# Designing a minibinder against an Aliiroseovarius HdeA/HdeB family protein

Target, an HdeA/HdeB family protein from Aliiroseovarius: MRLSTILIAILTATVGRADMIDLDDPAAFCTQMAQAYDWSDNSDAVANCPCSFAGLKDQMTPGMFGITLNWQLDPATLRTNLPEDMTIANFYDTVAPVFGSVEQACGPMR

Starting minibinder, 91 residues: MKKKKFIEKVVKVFKEVAKKFSIDEKYFEEFFDLFEEELEEEEVDDKEERKKLVKRLIKHFLFYIFIIAGFEDLDELEEELEKELDEVLNQ

The two are predicted to dock like this:
């Protein structure tokens, strides 16, 4: 097995796996969000993120919670993470009320 | 108006309105890239089906840019989208 082939396989495997997000660690998720979106000048997003994480977790099944966290980190992953029988439109209709409830309770998620 | 031309006009309106509101073009492109396959399979042969699609797209776009882009002037954006897309629906 060539070394370059192993490195490529490891990188592709780690990018596509939902288990890279710890569903019990809001600080880790919020750090990833702050890095992905450069929240260095967005104190509201930083402050409200743990509250939002907890609210989403409380109102979703673990499967939908994981898909939703991955969507927030990288929207392009949504199509590959959804069950085959769920459309993008159905996902938005399902999660939008939950985000509305969380934003009301925790403040802006910007 | 043929289905393809209708869809093209709808997407163009979203792009032009997003530009008016200074929404970064990358968010517009991400939103419609996610919907591309679903839009191609839509049943939008009559005006009532087209109205339903437009309402759904506005709702989903507002949700997307609120959550992903952090855009908060949703009432003004919704009003402008409704106005411009109503003109497309009546062509």
């Amino acid at each position: 097995m060539r070394l370059s082939t192993i490195l490529i396989a490891i990188l592709t495997a780690t990018v596509g796996r939902a288990d890279m997000i710890d569903l019990d660690d809001p600080a880790a998720f919020c750090t990833q969000m702050a890095q992905a979106y450069d929240w260095s000048d967005n104190s509201d997003a930083v402050a409200n993120c743990p509250c939002s994480f907890a609210g989403l977790k409380d109102q979703m099944t673990p499967g939908m919670f994981g898909i939703t966290l991955n969507w927030q980190l990288d929207p392009a992953t949504l199509r590959t993470n959804l069950p085959e029988d769920m459309t993008i439109a159905n996902f938005y209709d399902t999660v939008a009320p939950v985000f509305g409830s969380v934003e009301q309770a925790c403040g802006p998620m910007r | 108006m043929k289905k393809k031309k209708f869809i093209e006009k709808v997407v163009k309106v979203f792009k032009e309105v997003a530009k008016k509101f200074s929404i970064d073009e990358k968010y517009f492109e991400e939103f419609f890239d996610l919907f591309e396959e679903e839009l191609e399979e839509e049943e939008v042969d009559d005006k009532e089906e087209r109205k339903k699609l437009v309402k759904r797209l506005i709702k989903h776009f507002l949700f997307y840019i609120f959550i992903i882009a952090g855009f908060e002037d949703l009432d003004e954006l919704e009003e402008e989208l409704e106005k411009e897309l109503d003109e497309v629906l009546n062509q």

The site is mostly helical. Target W71, Y92, V95, A96 and F99 form a hydrophobic patch, with more nonpolar surface at P75, I88 and A89 and charges at R79, D93, E103 and R110. The binder meets it mainly through helices 2 and 3.

All structures and outcomes here are computed predictions, and none is measured. Each candidate is built on the running best and compared with it.

## Helix 3 and its neighbors on helix 2

Candidate 1 is K59R+Y64F, both on helix 3. Binder K59 forms a salt bridge with target D93, while Y64 only grazes target W71, P75 and Y92. The pair is predicted to be beneficial and becomes the running best. R59 keeps the bridge and F64 settles against target P75 and Y92, although binder L34 loses a backbone hydrogen bond to target R79. Dropping the hydroxyl may help the ring fit this nonpolar spot, but neither mutation is tested alone.

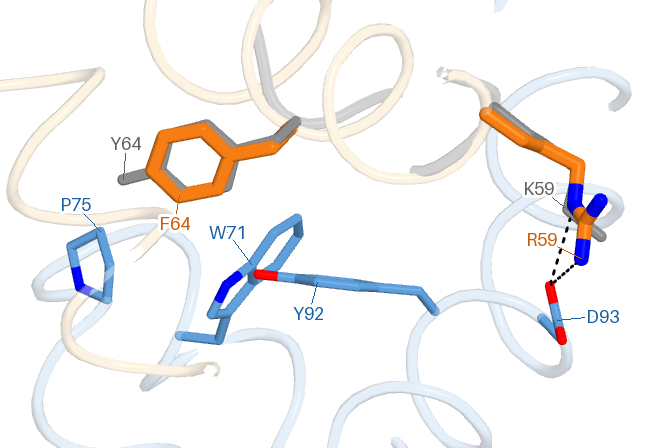
Y64F and K59R near target W71, P75, Y92 and D93, with old side chains gray, new ones orange and target residues blue. Dashes in these pictures mark polar contacts in a single prediction; the description keeps to bonds found in a majority of the models.

Candidate 2 is E38Q+F64N. On helix 2, E38 lies against target T87 and I88 and hydrogen bonds to the backbone of I88 and A89, while binder F64 covers target P75 and Y92. Predicted affinity is far lower. The binder cannot be placed reliably, so its new contacts are unknown. A small polar asparagine is plausibly a poor substitute for the ring, and E38Q may also contribute.

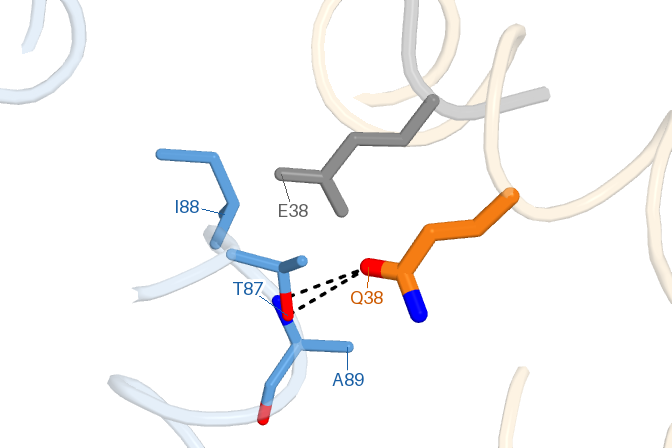
E38Q beside target T87, I88 and A89.

Candidate 3, R59M+F64I, replaces the arginine paired with target D93 and the ring against target P75 and Y92. It underperforms badly in silico, with no dependable binding geometry. Methionine cannot form a salt bridge and isoleucine lacks a flat aromatic face, so either could be responsible.

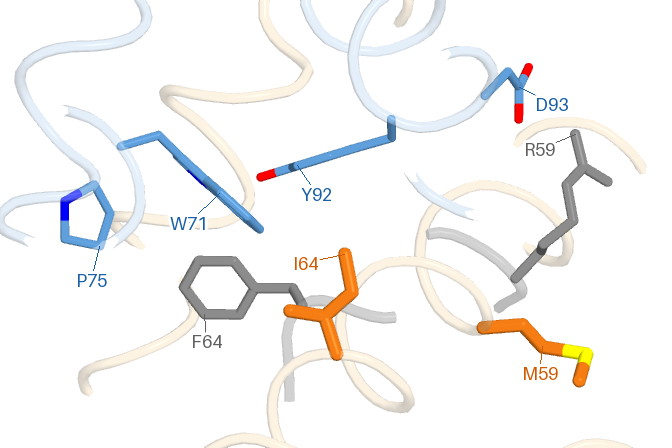
F64I and R59M laid onto the earlier design's pose, with target W71, P75, Y92 and D93.

Candidate 4 is R59Y+F66I+I68F. Beforehand, R59 pairs with target D93, F66 rests against target E103, and I68 contacts target W71, Q72 and P75. The result is a large predicted loss. Y59 meets target A96, I66 brushes target R110, and F68 adds target Y37 to its neighbors. Binder R56 takes over the bridge to target D93, so the contacts do not readily explain the size of the loss.

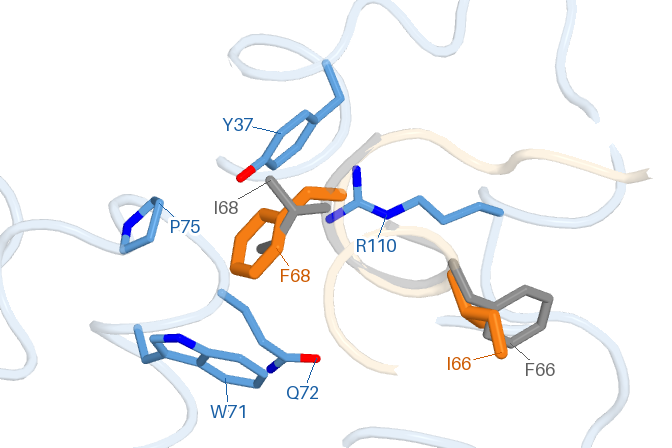
I68F and F66I, with the old binder laid onto the new pose, near target Y37, W71, Q72, P75 and R110.

Candidate 5 combines F64V+F66E+I67W. The outgoing F64 touches target P75 and Y92, F66 touches target E103, and I67 touches target W71 and F99. The set is computed to be unfavorable. V64 retains only target Y92, and E66 puts a negative charge beside target E103. W67 reaches target F99, E103 and M109 and makes a backbone hydrogen bond to R110, but leaves W71. Charge repulsion and lost packing probably outweigh the additions.

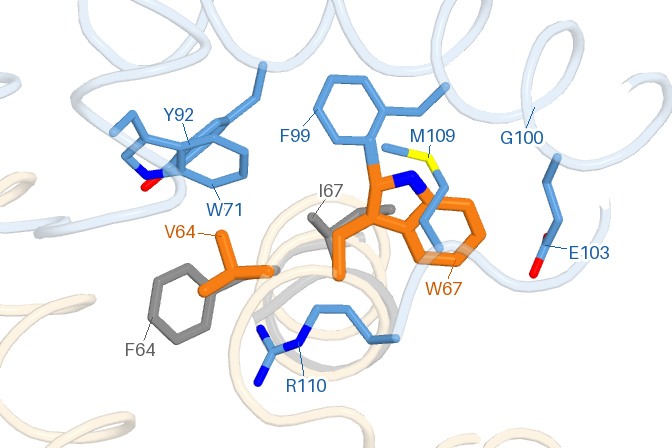
I67W and F64V among target W71, Y92, F99, E103, M109 and R110.

Candidate 6 is L34N+R59L. Binder L34, on helix 2, nestles against target P75, L78 and I88, and R59 bridges to target D93. This pair is predicted to be strongly deleterious. N34 hydrogen bonds to the backbone of target P75 and still meets I88, whereas L59 finds no lasting partner. The new bond probably cannot repay the lost salt bridge and nonpolar contact. Candidate 1 remains the running best.

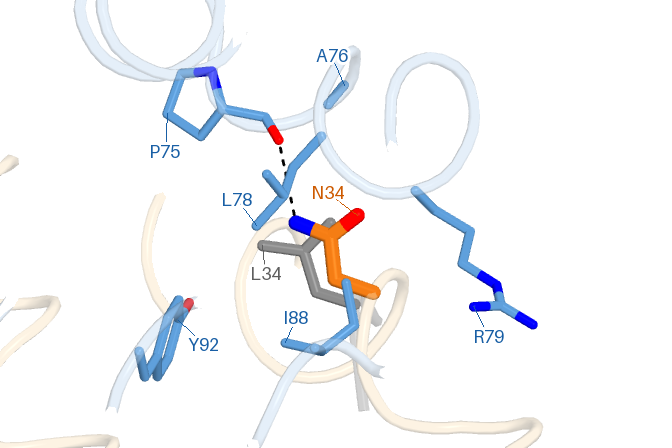
L34N near target P75, L78, R79 and I88.

## Around target Y92, D93 and E103

Candidate 7 is H60N+E72Q. On helix 3, H60 contacts target A89, Y92 and D93, hydrogen bonding to the last, and binder loop residue E72 forms a salt bridge with target R110. Predicted affinity is higher, and both mutations carry forward. N60 keeps the contact with target Y92 and the bond to D93, while Q72 only skims target R110. A compact amide may supply that bond with less crowding, though the contacts alone do not explain the gain.

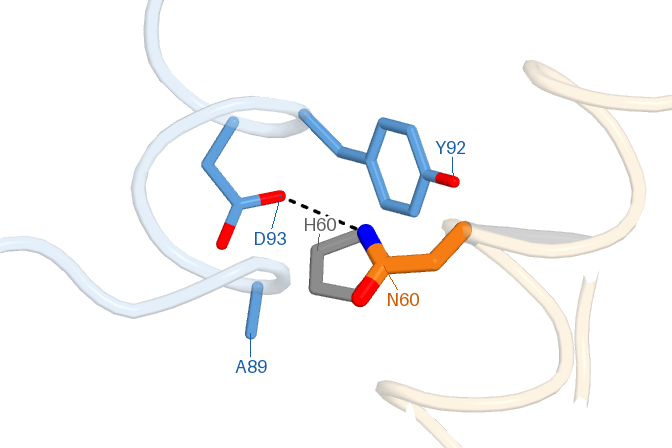
H60N next to target A89, Y92 and D93.

Candidate 8, E30N+F31L, alters helix 2, where E30 has marginal contact with target P75 and F31 leans on target Y92. It underperforms by a wide margin in silico. N30 hydrogen bonds to target D74, and both new side chains meet target P75. However, position 31 leaves target Y92, and binder F35 comes off target I88, A89 and Y92. This suggests that helix 2 shifts, perhaps because leucine cannot fill the ring's place.

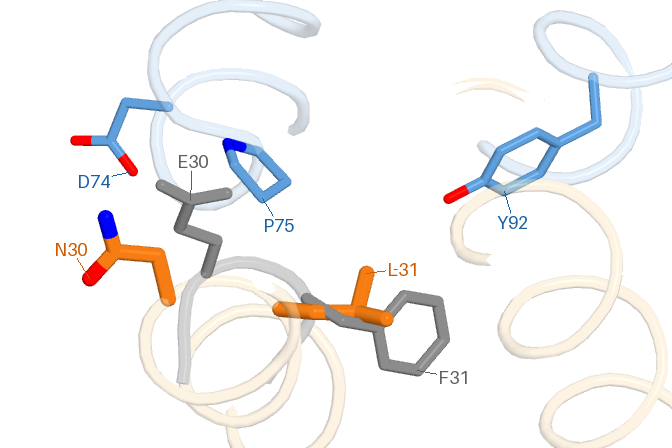
E30N and F31L, with the old binder laid onto the new pose, beside target D74, P75 and Y92.

Candidate 9 is F66K+I67Y, replacing the ring against target E103 and the isoleucine against target W71 and F99. It gives a predicted gain and is the new running best. K66 forms a salt bridge with target E103. Y67 keeps target W71 and F99, extends to E103 and M109, hydrogen bonds to E103 and makes a backbone hydrogen bond to R110. Both appear to suit this boundary between hydrophobic and acidic surface: lysine offers the opposite charge, and tyrosine a ring tipped with a donor.

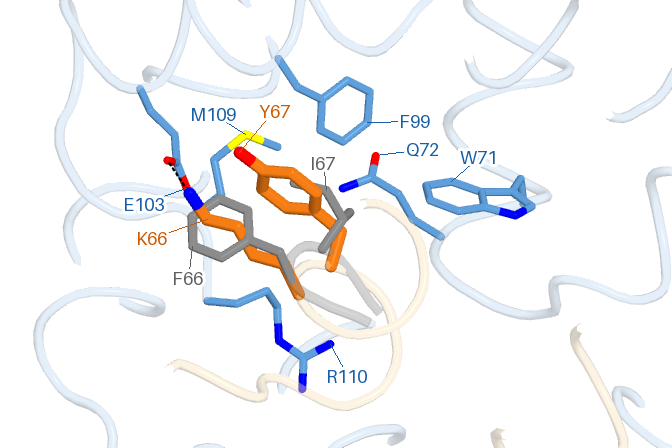
I67Y and F66K with target W71, F99, E103, M109 and R110.

## Target A89 and the hydrophobic patch

Candidate 10 is R56Y+A69T, both on helix 3. R56 lies over target A89 and pairs with D93, while binder A69 hardly reaches target R110. The combination is computed to be highly unfavorable. Y56 retains only target A89, and T69 stays peripheral. Binder F31 and L34 lose their packing against target Y92 and P75, and N60 loses its bond to target D93. Removing the charge at 56 may loosen the surrounding interface.

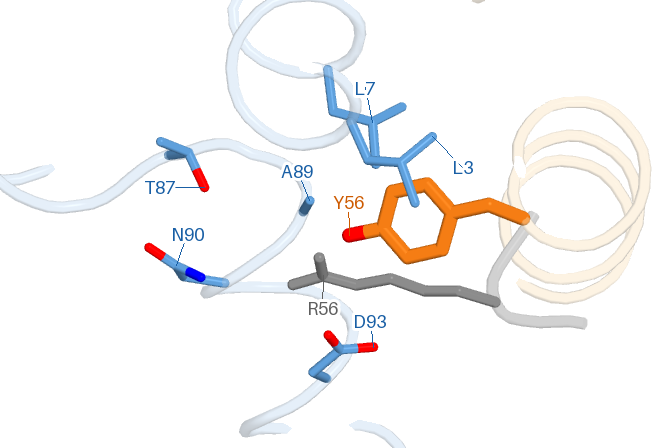
R56Y near target T87, A89, N90 and D93.

Candidate 11 is E38D+F63G. E38 bonds to the backbone of target I88 and A89, and F63, on helix 3, spans target W71, Y92, V95, A96 and F99. Predicted affinity is much lower, and no trustworthy complex emerges. Glycine removes the ring covering the patch and tends to destabilize helices, making it the likelier cause, though it is not isolated.

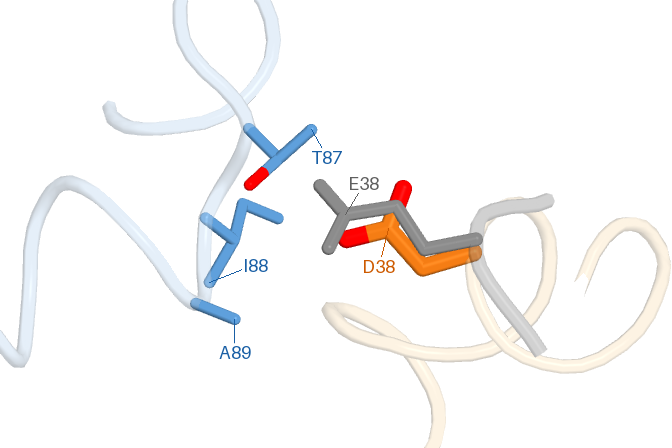
E38D alongside target T87, I88 and A89.

Candidate 12, R56T+F63W, swaps the arginine at target A89 and D93 and the phenylalanine on the hydrophobic patch. A large predicted loss follows. W63 reaches the same target residues as F63, but T56 has no salt bridge and scarcely meets target A89. Binder Y67 leaves target W71 and E38 loses its bond to target A89, while L34 gains a backbone bond to target R79. The missing charge, crowding by the larger ring, or both could account for this.

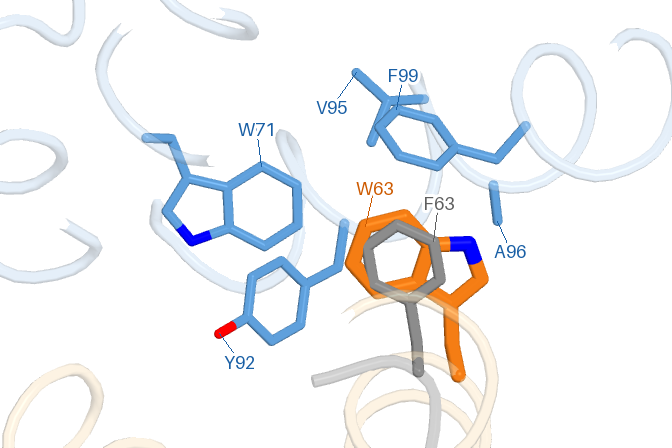
F63W against target W71, Y92, V95, A96 and F99.

Candidate 13 is E38D+N60I. E38 hydrogen bonds to the target backbone at I88 and A89, and N60 touches target Y92 and bonds to D93. The pair is predicted to be strongly deleterious. D38 contacts only target T87, and I60 sits against target A89 and Y92. Packing rearranges too: binder F64 gains target L78 and I88, while F31 loses target Y92. One plausible cost is that isoleucine has no side-chain donor for target D93.

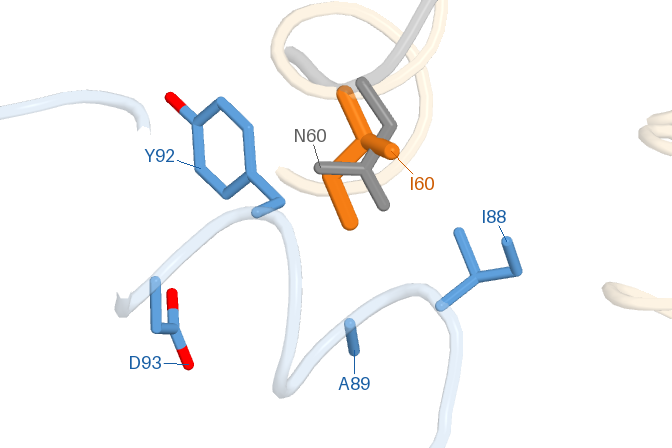
N60I beside target I88, A89, Y92 and D93.

Candidate 14 is F63I+Y67W. F63 covers the hydrophobic patch, and Y67 contacts target W71, F99 and M109 while bonding to E103 and R110. In silico, it underperforms severely. I63 misses target W71 and V95. W67 adds target V102 but gives up W71 and the hydrogen bonds, and binder N60 loses its bond to target D93. New polar contacts with target R79 apparently cannot compensate for these losses.

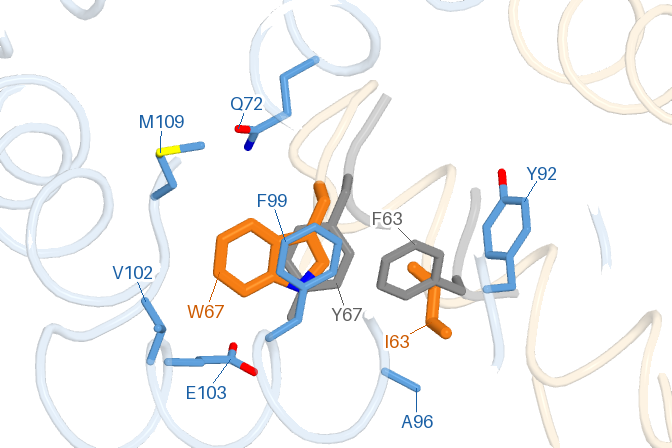
Y67W and F63I near target Y92, A96, F99, V102, E103 and M109.

Candidate 15, R56N+A69D, changes the arginine at target A89 and D93 and the alanine at the fringe of target R110. It is computed to be very unfavorable. Neither new residue holds a stable contact. Binder Y67 gains a backbone bond to target Q72, but N60 releases target D93, and L34 and F64 leave target P75. As with tyrosine and threonine, losing the positive charge at 56 is a likely contributor. Candidate 9 stays the running best.

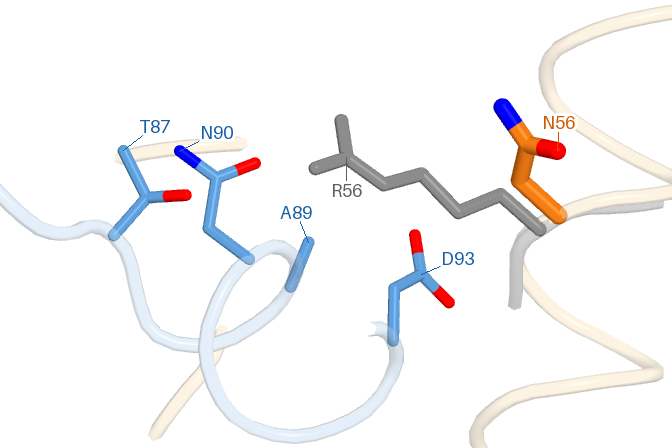
R56N with target T87, A89, N90 and D93.

## Helix 2 across target P75 and I88

Candidate 16 is E30L+F35I+E38D. In the running best, E30 touches target P75 and sits near the like-charged D74. F35 contacts target I88, A89 and Y92, and E38 bonds to the backbone of target I88 and A89. The candidate outperforms the running best in silico and replaces it. L30 lies across target P75 and A76, I35 keeps only target I88, and D38 makes glancing contact with target T87 and I88. Binder L34 and F64 leave target P75, and D33 loses a backbone bond to target R79. Trading repulsion for nonpolar contact at 30 may outweigh those losses, but the three mutations cannot be separated.

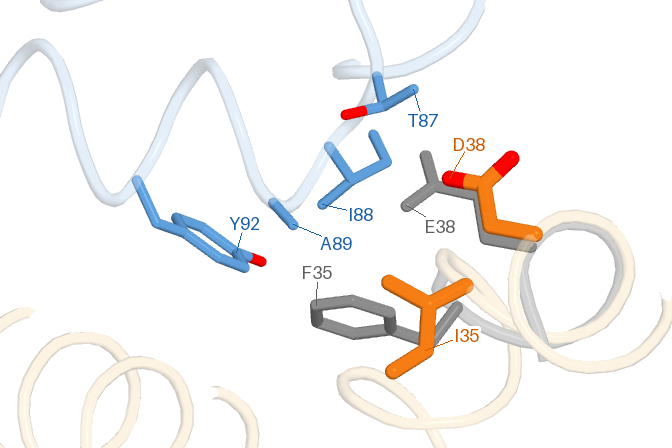
E38D and F35I near target T87, I88, A89 and Y92.

## The whole interface

Candidate 16 is the overall best, with predicted affinity far higher than the start and a confidently modelled interface. It carries E30L+F35I+E38D+K59R+N60's parent change H60N+Y64F+F66K+I67Y+E72Q.

Final sequence: MKKKKFIEKVVKVFKEVAKKFSIDEKYFELFFDLIEEDLEEEEVDDKEERKKLVKRLIRNFLFFIKYIAGFQDLDELEEELEKELDEVLNQ

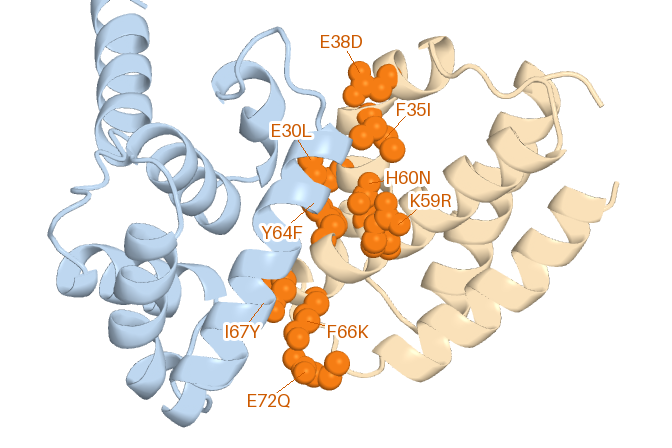
The final complex, with the target pale blue, the binder pale orange and side chains that differ from the start as orange spheres.

Because every candidate changes several residues, preferences at single positions are inferences. The predictions favor a hydrophobic, largely aromatic center on the binder: F63 over the patch, F31 and F64 against target Y92, I68 against target W71 and P75, and Y67 linking target W71 and F99 to E103.

Around it, they favor partners for the target's acids: arginine at 59 and a compact donor at 60 for target D93, and lysine at 66 for target E103. Arginine also appears preferred at 56, although its final contact is with target A89. On helix 2, the favored combination has leucine at 30 and isoleucine at 35, and does without the hydrogen bonds of binder E38.

The predictions argue against removing the positive charge at 56 or 59, placing acids beside target D74 or E103, putting a nonpolar residue at 60, or shrinking the rings at 31, 63 or 64. Extra bulk is no sure remedy either, since tryptophan at 63 or 67 appears only in candidates with lower predicted affinity.